# An antibody Fv against the helical face of an antitoxin-like protein

The surface this antibody covers is mostly helical. A short helix near the target's N-terminus runs into an acidic loop, and a later helical stretch adds polar side chains, alanines and a phenylalanine. The target is an antitoxin Xre/MbcA/ParS-like toxin-binding domain-containing protein from unclassified Deltaproteobacteria, and the sequence may be one domain of it. Every structure and outcome here is computed, and nothing rests on a binding measurement.

Target sequence: METNMKRPLYSEILTATIDDEGRYDAMKLAGVLDWTQQEIAQYLDKDPSTVSRFSASLNYQQPLSELAAVIFHLLKLMDNDLRITRAWLRTPIHVFEGKSPKEKILHHDLRAVDSLLEEIESGFSV

Starting Fv: VH: QVQLQESGPGLVKPSETLSLTCAVSGHPIDGDNIFGWIRQPPGRGLEWIGSILVTGKTITNPSLKSRATISVDTSKNQFSLKLNSVTAADTAVYYCARQIPFDPAHTYWGQGTLVTVSS VL: DIQLTQSPSFLSASVGDRVTIICRASQGISNYVAWYQQKPGKAPKLLIYAASSLRSGVPSRFSGSGSGTEFTLTISSLQPEDFATYYCQQNQIFRWTFGQGTKVEIK

In silico complex, binder last:
């Protein structure tokens, strides 16, 4: 498929998640993930309209940076292909008892997704 | 083995522009690098000046934002700092640094270069 | 912005002593903390990343702990080469903040 002849670089995708002050922006990160305002607000456990208005708030930086670390780990495993990364997040898998990685994240189990990514990487080391 | 080397004039007159270049060797500047400038006045602590991605996106310490410009030139494998309107307070050792996002174990510093601001 | 405050700013110790340096952040920063050692005339050397992970080649007498707002660097048995200034750093990807430093000197 030649219509996407220039995939975004990792650095371009990373730049798309932050504001001009270098803070993660919840709405920008949601845009990268193709998540709704309600979904990123659910991850933050905050009101969606408050998240939209104060999307780079200092108190979001810890949970947003934790999410970003997992997402960019996944992105590297997917050869920087954002389309495949988004699809993987939506896909139900047996390890999560039929839930998707996105569902695990939205229900506050980011660590389960991070652990799965570590397992996938260690299998390549052997 | 990535290496960073700062270069530029060691002496700058007050009110002029301090201009430094960091040359990166051992790996191309591309992809997922974050580059930074840090300074240390003699006998004092470390102060972050700013960071830049290869995309050209810069984040600058608010205390220096009006005077500092950071740029990257991937074709020369270099990144740069310009600091306008310097005073004696800008006398410091200037370090450049490189980090891979989300992989802080791979953080590299240059050796540092002293810049003195004096008549 | 996030401020890092180190305690103590200055410490006098003998070879063999256990040394503890504390870094406090003005808000939660997860484990995005690094510890550096700096000797006079040299660039800072990374010791600890991600709050508790020891960089390859750093002696095991160095350790880090903590999360959220309080972090600790420990040297279990101080050696002559450990007399230096130590800095904590928060290193969220684009914004780096350093503590004011802790100078460790010979008693």
């Amino acid at each position: 498929m030649e219509t996407n002849m220039k995939r975004p670089l990792y650095s371009e995708i990373l730049t798309a998640t932050i504001d001009d002050e270098g803070r993660y922006d919840a709405m920008k990160l949601a845009g990268v993930l193709d998540w709704t305002q309600q979904e990123i607000a659910q991850y933050l456990d905050k009101d969606p309209s408050t998240v939209s208005r104060f999307s780079a708030s200092l108190n979001y930086q810890q949970p947003l940076s934790e999410l970003a670390a997992v997402i960019f780990h996944l992105l590297k495993l997917m050869d920087n292909d954002l389309r495949i990364t988004r699809a993987w997040l939506r896909t139900p898998i047996h390890v999560f008892e039929g839930k998707s990685p996105k569902e695990k994240i939205l229900h506050h189990d980011l660590r389960a997704v991070d652990s799965l990514l570590e397992e996938i990487e260690s299998g390549f080391s052997v | 083995q990535v290496q960073l080397q700062e270069s530029g004039p060691g002496l700058v007159k007050p009110s002029e522009t301090l201009s430094l270049t960091c040359a990166v060797s051992g790996h191309p500047i591309d992809g997922d690098n974050i580059f930074g400038w840090i300074r240390q006045p003699p006998g004092r602590g470390l102060e972050w000046i700013g960071s830049i991605l290869v995309t050209g996106k810069t984040i600058t310490n608010p205390s220096l934002k009006s005077r500092a410009t950071i740029s990257v030139d991937t074709s020369k494998n270099q990144f740069s700092l310009k600091l306008n309107s310097v005073t004696a307070a800008d006398t410091a050792v200037y370090y450049c640094a490189r980090q891979i996002p989300f992989d802080p174990a791979h953080t590299y510093w240059g050796q540092g270069t002293l810049v003195t601001v004096s008549s | 912005d996030i401020q890092l405050t180190q305690s103590p700013s200055f410490l006098s110790a003998s070879v063999g002593d256990r040394v503890t340096i504390i870094c406090r952040a003005s808000q939660g920063i997860s484990n995005y903390v690094a510890w550096y050692q700096q000797k006079p005339g040299k660039a800072p050397k990374l010791l600890i990343y991600a709050a508790s992970s020891l960089r390859s080649g750093v002696p095991s007498r160095f350790s880090g702990s903590g999360s959220g707002t309080e972090f600790t660097l420990t040297i279990s048995s101080l050696q002559p080469e450990d007399f230096a200034t130590y800095y904590c750093q928060q290193n969220q990807i684009f914004r780096w903040t350093f503590g004011q430093g802790t100078k460790v000197e010979i008693k």

Numbering is sequential along each chain and follows no antibody scheme. Binder residues are marked VH or VL, and unmarked residues belong to the target. Each variant is made from, and compared with, the best design so far.

## The CDR loops around the two helices

VH Asp32Thr, in CDR-H1, is predicted to weaken binding sharply. The aspartate lies against Tyr10 and forms a salt bridge with Lys76, whereas threonine keeps no lasting contact with the target. A neutral, branched side chain cannot pair with the lysine's charge, and losing this together with the Tyr10 contact probably accounts for the drop.

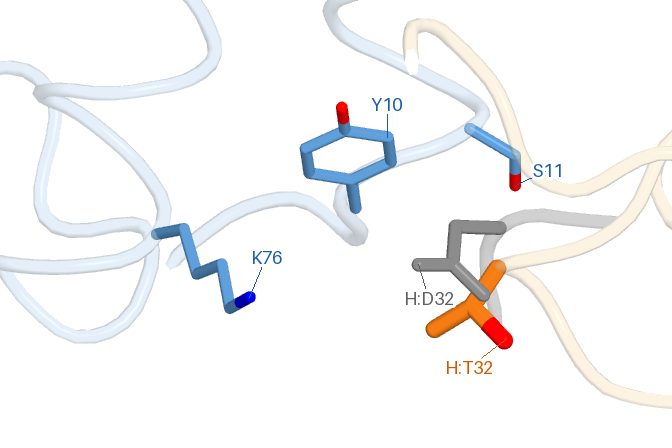
VH Asp32Thr with Tyr10, Ser11 and Lys76, showing the old side chain in gray, the new one in orange and target residues in blue. Throughout, dashed lines are the polar contacts of just the one model drawn; the text follows the consensus of the predictions, so the two can differ.

VL Gly28Tyr, in CDR-L1, comes out behind in the prediction. Glycine only grazes Gln62, while tyrosine rests against Gln62 and Glu66. Elsewhere, VL Ile93 gains contact with Tyr24 and VL Tyr32 loses its packing with Ser65. The ring adds contact but may disturb how the loop sits.

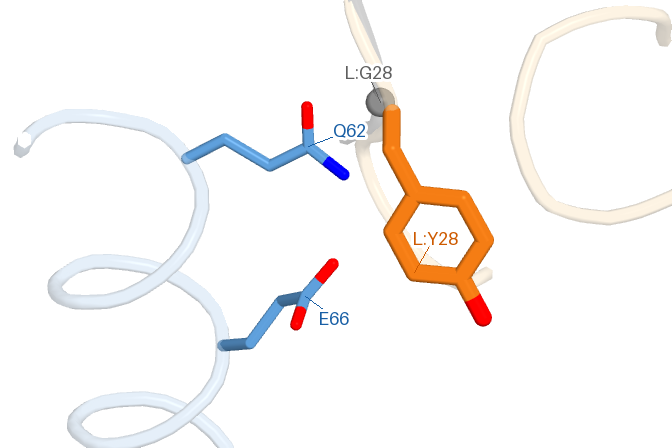
VL Gly28Tyr with Gln62 and Glu66, the old binder overlaid on the new pose.

VL Phe94Leu, in CDR-L3, leaves computed binding about level. Phenylalanine covers the hydrophobic pair Leu14 and Ile18, and the smaller leucine only brushes Ile18. The ring's extra coverage seems to count for little in this design.

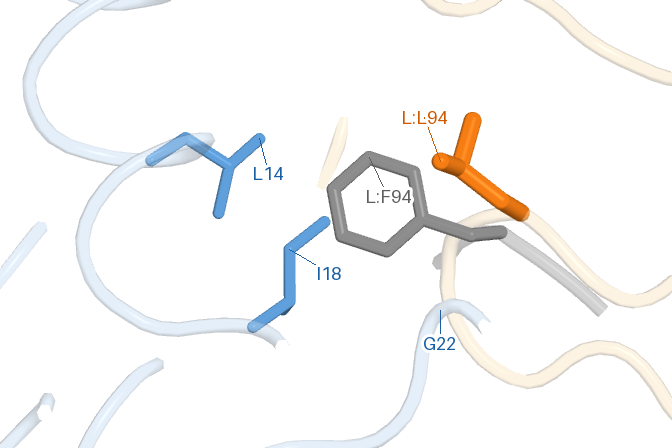
VL Phe94Leu with Leu14, Ile18 and Gly22.

With VL Ser30Arg, in CDR-L1, computed binding goes down steeply. Serine sits against Gln62 and hydrogen-bonds to Glu66. Arginine still touches Glu66 but loses that bond, reaching out to a salt bridge with Asp114 that also brings it near the like charge of Arg111. VL Tyr32 and VL Ile93 lose packing with Ser65 and Leu14, respectively. The distant ion pair appears a poor trade for a close polar fit.

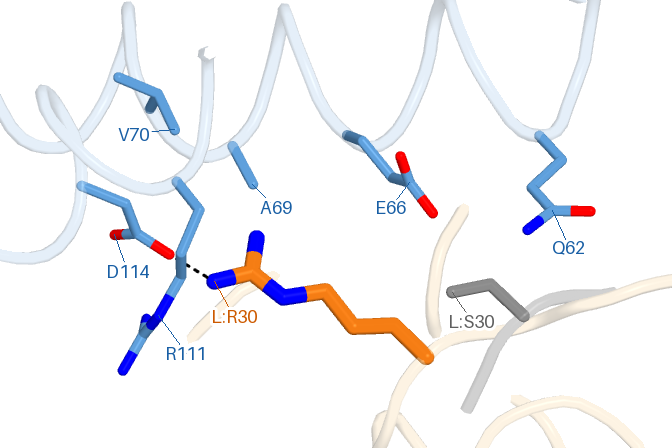
VL Ser30Arg with Gln62, Glu66, Ala69, Val70, Arg111 and Asp114.

VH Pro101Ile, in CDR-H3, ranks lower. Isoleucine keeps proline's contacts with Tyr10 and Leu14 and adds Ser11. VH Leu53 also meets Ser11, while VH Lys57 and VL Gln92 gain hydrogen bonds to the backbones of Asp19 and Gln61. These gains do not explain the result, though proline's rigid ring may help hold the loop in shape.

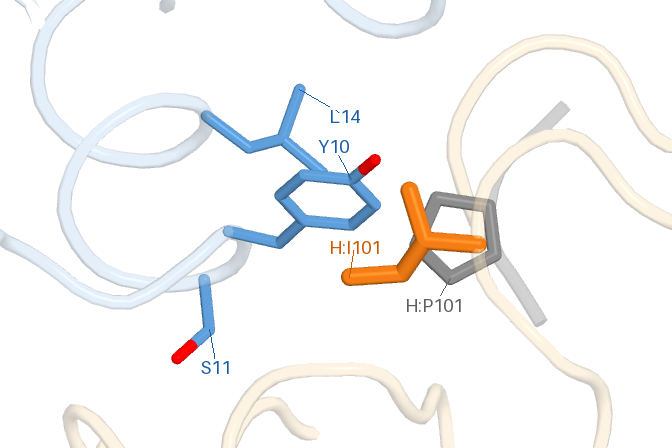
VH Pro101Ile with Tyr10, Ser11 and Leu14.

VL Phe94Tyr makes no appreciable difference to predicted binding. Tyrosine retains Leu14 and Ile18, adds packing and a hydrogen bond with Tyr24, and bonds backbone to backbone with Gly22. VL Ile93 picks up Gln61, and VL Arg95 settles against Glu21. However, the salt bridge from VH Asp32 to Lys76 disappears, and VH Phe102 and VL Ile93 both leave Leu14. Gains and losses may cancel, and the starting design remains the best so far.

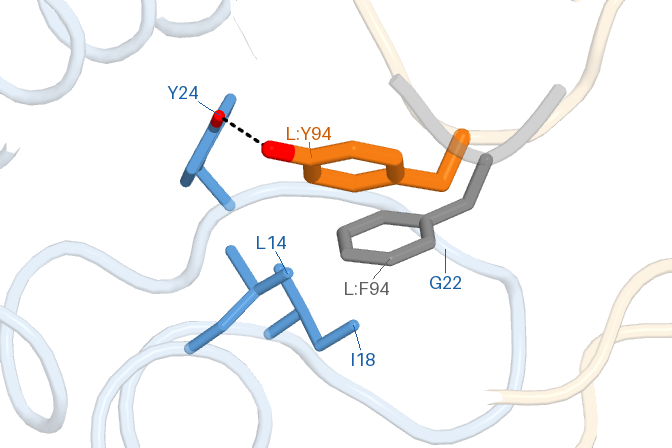
VL Phe94Tyr with Leu14, Ile18, Gly22 and Tyr24.

## The helix from Gln61 to Glu66

VL Gln92Leu, in CDR-L3, is predicted to strengthen binding and becomes the best design so far. Glutamine only skims Gln61, Gln62 and Ser65, whereas leucine fits against all of them and its backbone hydrogen-bonds to Ser65. Polar residues have carbon atoms that a nonpolar side chain can cover, which plausibly helps here. VL Ile93 moves from Leu14 to Gln61, VL Phe94 gains a backbone bond with Gly22, and VH Lys57 bonds to the Asp19 backbone.

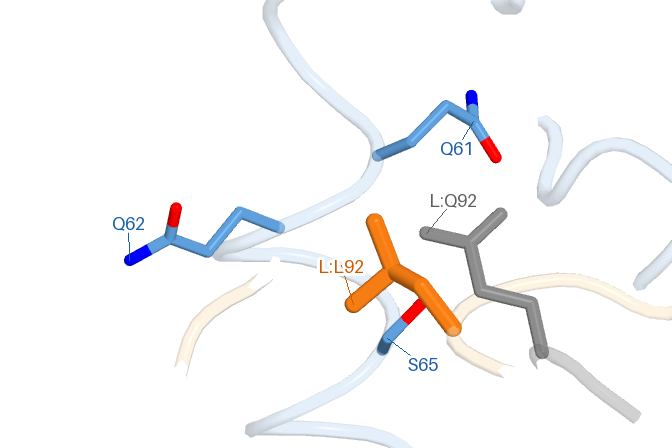
VL Gln92Leu with Gln61, Gln62 and Ser65.

VL Leu92Val is less likely to bind, by the model, than its leucine parent. Valine keeps only Gln61, giving up Gln62 and both the packing and the backbone bond with Ser65. VH Lys57 also loses its bond to Asp19. Shorter and branched next to the backbone, valine seems unable to span the site.

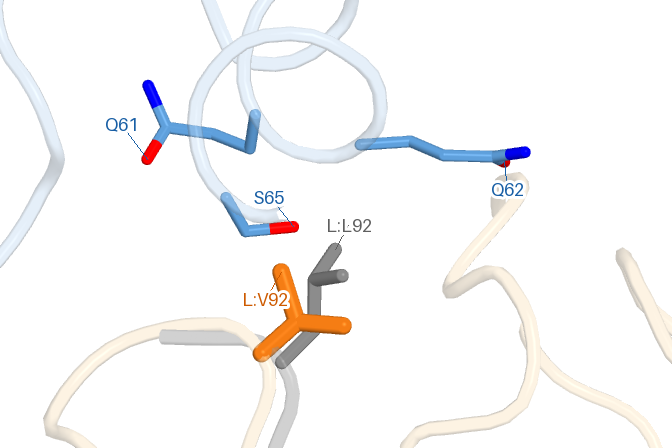
VL Leu92Val with Gln61, Gln62 and Ser65.

VL Ser30Leu falls far behind in the prediction. In the best design so far, this serine touches Gln62, bonds to it through the backbone and hydrogen-bonds to Glu66. Leucine merely leans on Glu66. The damage spreads, as VH Asp32 loses Lys76 and VL Gln27 loses its bond to the Leu58 backbone. Together with the arginine result, this suggests a need for a small side chain that can donate a hydrogen bond to Glu66.

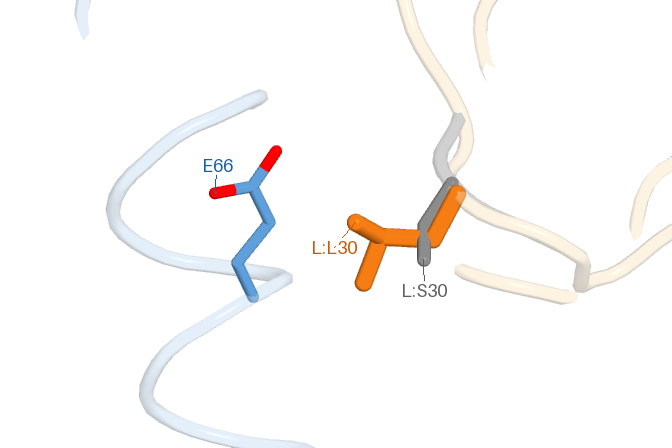
VL Ser30Leu with Glu66, the old binder overlaid on the new pose.

Computed binding goes down with VL Leu92Ile. Isoleucine keeps Gln62, Ser65 and the backbone bond but misses Gln61, and VH Asp32 packs less with Lys76. New hydrogen bonds from VH Gly31 to Ser11 and from VL Tyr32 to the Ser65 backbone do not make up the difference. Isoleucine matches leucine in size but branches early like valine, so shape probably matters as well as hydrophobicity.

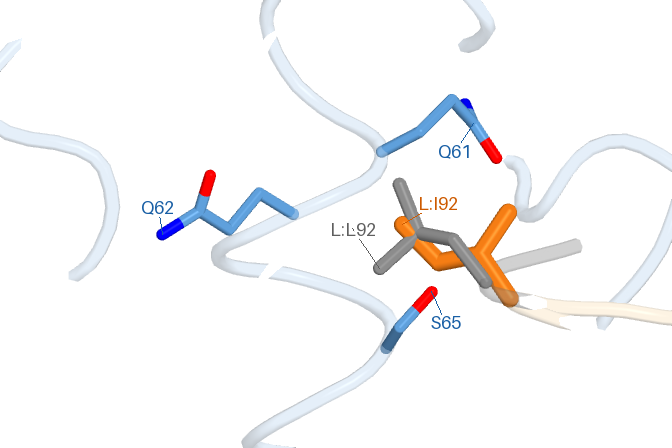
VL Leu92Ile with Gln61, Gln62 and Ser65.

VL Gly28Tyr, now on the design carrying VL Leu92, ranks much lower. The ring meets only Glu66, and glycine's light touch on Gln62 is gone. Across the interface, VH Asp32 abandons Lys76 for hydrogen bonds with Ser11, and VH Leu53 slides from Leu14 to Thr15. Such distant changes suggest that bulk here shifts the whole Fv on the target.

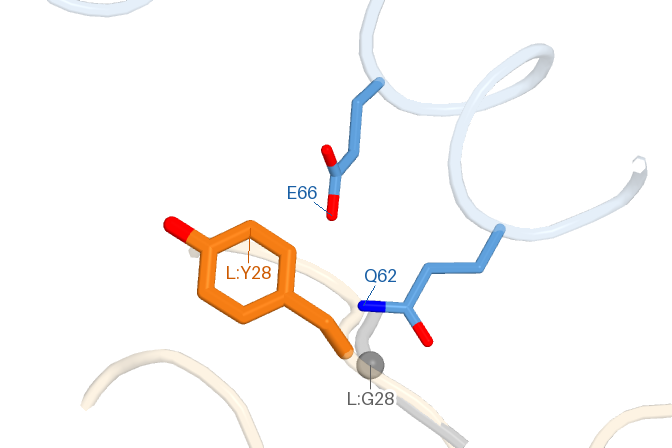
VL Gly28Tyr with Gln62 and Glu66, the old binder overlaid on the new pose.

## The Leu14 patch and the CDR-L1 edge

In the VL Leu92 background, VL Phe94Leu ranks about the same as its parent. Leucine holds Leu14, Ile18 and the backbone bond with Gly22, but lacks phenylalanine's contact with Tyr24. VH Pro101 gains Tyr10, while VH Asp32 loses packing with Lys76 and VH Lys57 its bond to Asp19. The position appears to accept either an aromatic or an aliphatic side chain, and phenylalanine stays.

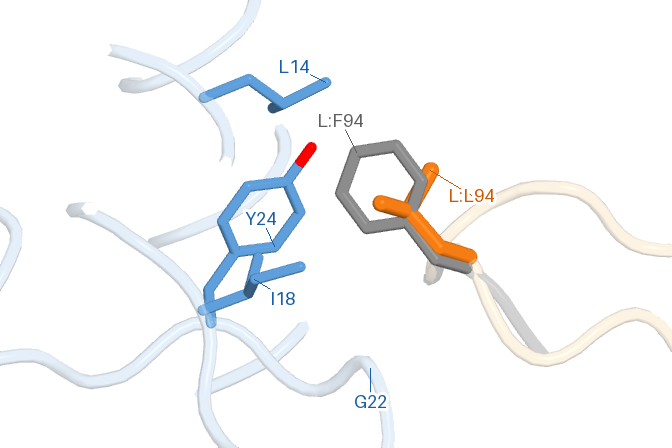
VL Phe94Leu with Leu14, Ile18, Gly22 and Tyr24.

Predicted binding holds roughly steady with VL Gln27Tyr, in CDR-L1. Glutamine touches Leu58 and hydrogen-bonds to its backbone, while tyrosine gives up the bond and lies across Leu58 and Asn59. VL Arg95 also moves clear of the like charge of Arg23. Broader contact may offset the lost bond, and the mutation is not carried forward.

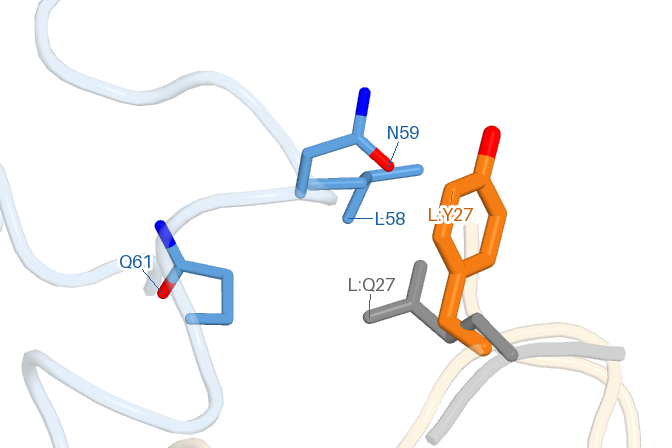
VL Gln27Tyr with Leu58, Asn59 and Gln61.

VH Leu53Pro, in CDR-H2, makes the design much less likely to bind, by the model. Leucine reaches Leu14, whereas proline sits against Ser11 and Thr15. Nearby, VH Thr55 loses its Ser11 contact and its hydrogen bond to Thr15, and VH Lys57 comes close to the like charge of Lys28. Proline restricts the backbone and lacks an amide hydrogen, so it may distort the loop as well as remove a hydrophobic contact.

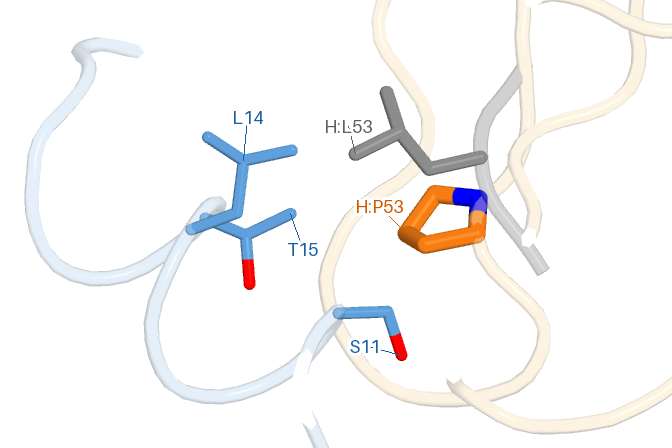
VH Leu53Pro with Ser11, Leu14 and Thr15.

VL Tyr32Lys, in CDR-L1, comes out ahead in the prediction and is kept as the best design so far. Tyrosine rests against Ser65, while lysine makes only glancing contact with Ser65 and Ala69. The contacts do not explain the gain. A positive charge near Glu66 or relief from the ring's bulk could help, but the lysine forms no salt bridge with the target.

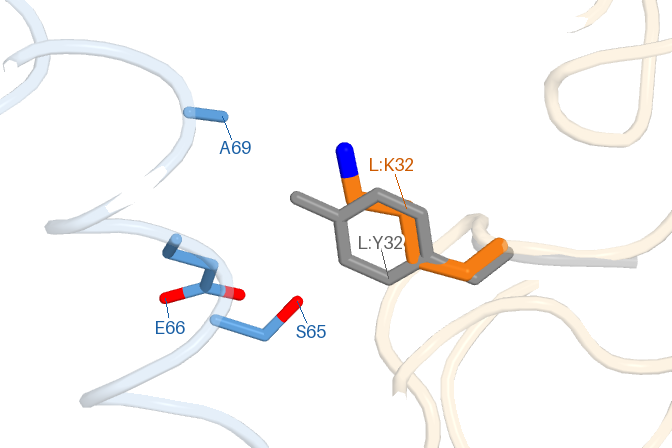
VL Tyr32Lys with Ser65, Glu66 and Ala69.

VL Gly28Phe is predicted to weaken binding. Like glycine, phenylalanine hardly meets Gln62, and the neighboring VL Ile29 and VL Ser30 now lose their backbone hydrogen bonds to it. As with tyrosine, the likely cause is that the loop needs glycine's small size or backbone freedom to sit well against the helix.

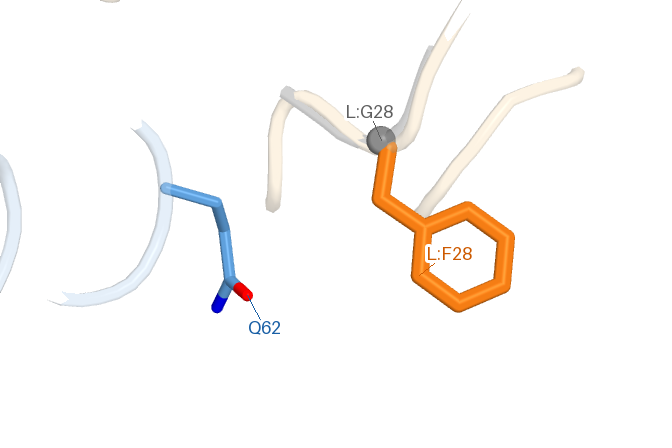
VL Gly28Phe with Gln62.

## What the target wants from a binder

The best design overall carries VL Gln92Leu and VL Tyr32Lys. It ranks far higher than the start, and its interface is predicted with confidence.

Final Fv: VH: QVQLQESGPGLVKPSETLSLTCAVSGHPIDGDNIFGWIRQPPGRGLEWIGSILVTGKTITNPSLKSRATISVDTSKNQFSLKLNSVTAADTAVYYCARQIPFDPAHTYWGQGTLVTVSS VL: DIQLTQSPSFLSASVGDRVTIICRASQGISNKVAWYQQKPGKAPKLLIYAASSLRSGVPSRFSGSGSGTEFTLTISSLQPEDFATYYCQQNLIFRWTFGQGTKVEIK

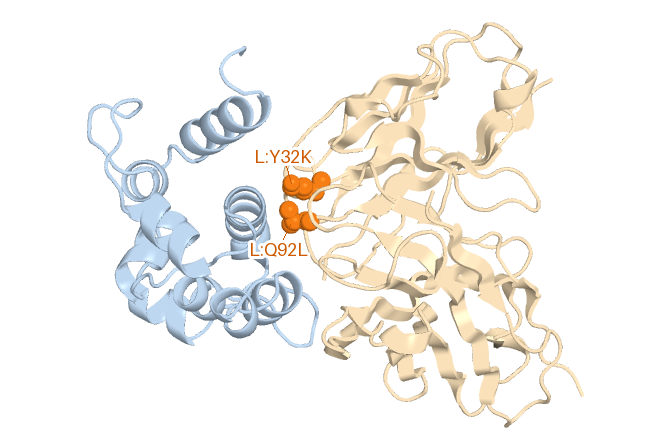
The whole final complex, with the target in pale blue, the binder in pale orange and side chains that differ from the start as orange spheres.

The predictions favor hydrophobic cover for Leu14, supplied by VH Leu53, VH Pro101, VH Phe102 and VL Phe94. VH Phe102 also spans Tyr24, Ala68, Ala69 and Phe72, though it is untested by mutation. VL position 94 tolerates leucine or tyrosine, and VL position 27 accepts tyrosine.

Along Gln61 to Glu66, the model prefers a close fit: leucine at VL 92, serine at VL 30 and glycine at VL 28. It also prefers lysine to tyrosine at VL 32, for reasons that remain uncertain.

Charge pairs complete the modelled interface. VH Asp32 meets Lys76, VH Lys57 meets Asp20, and VH Lys65 and VL Arg95 meet Glu21. Of these, only the aspartate is tested, and the predictions favor keeping it.

The changes they disfavor are aromatic rings at VL 28, arginine or leucine at VL 30, valine or isoleucine at VL 92, threonine at VH 32, proline at VH 53 and isoleucine at VH 101. Several of these add contacts and still rank lower, so a new contact seems worth having only when the surrounding loops keep their fit.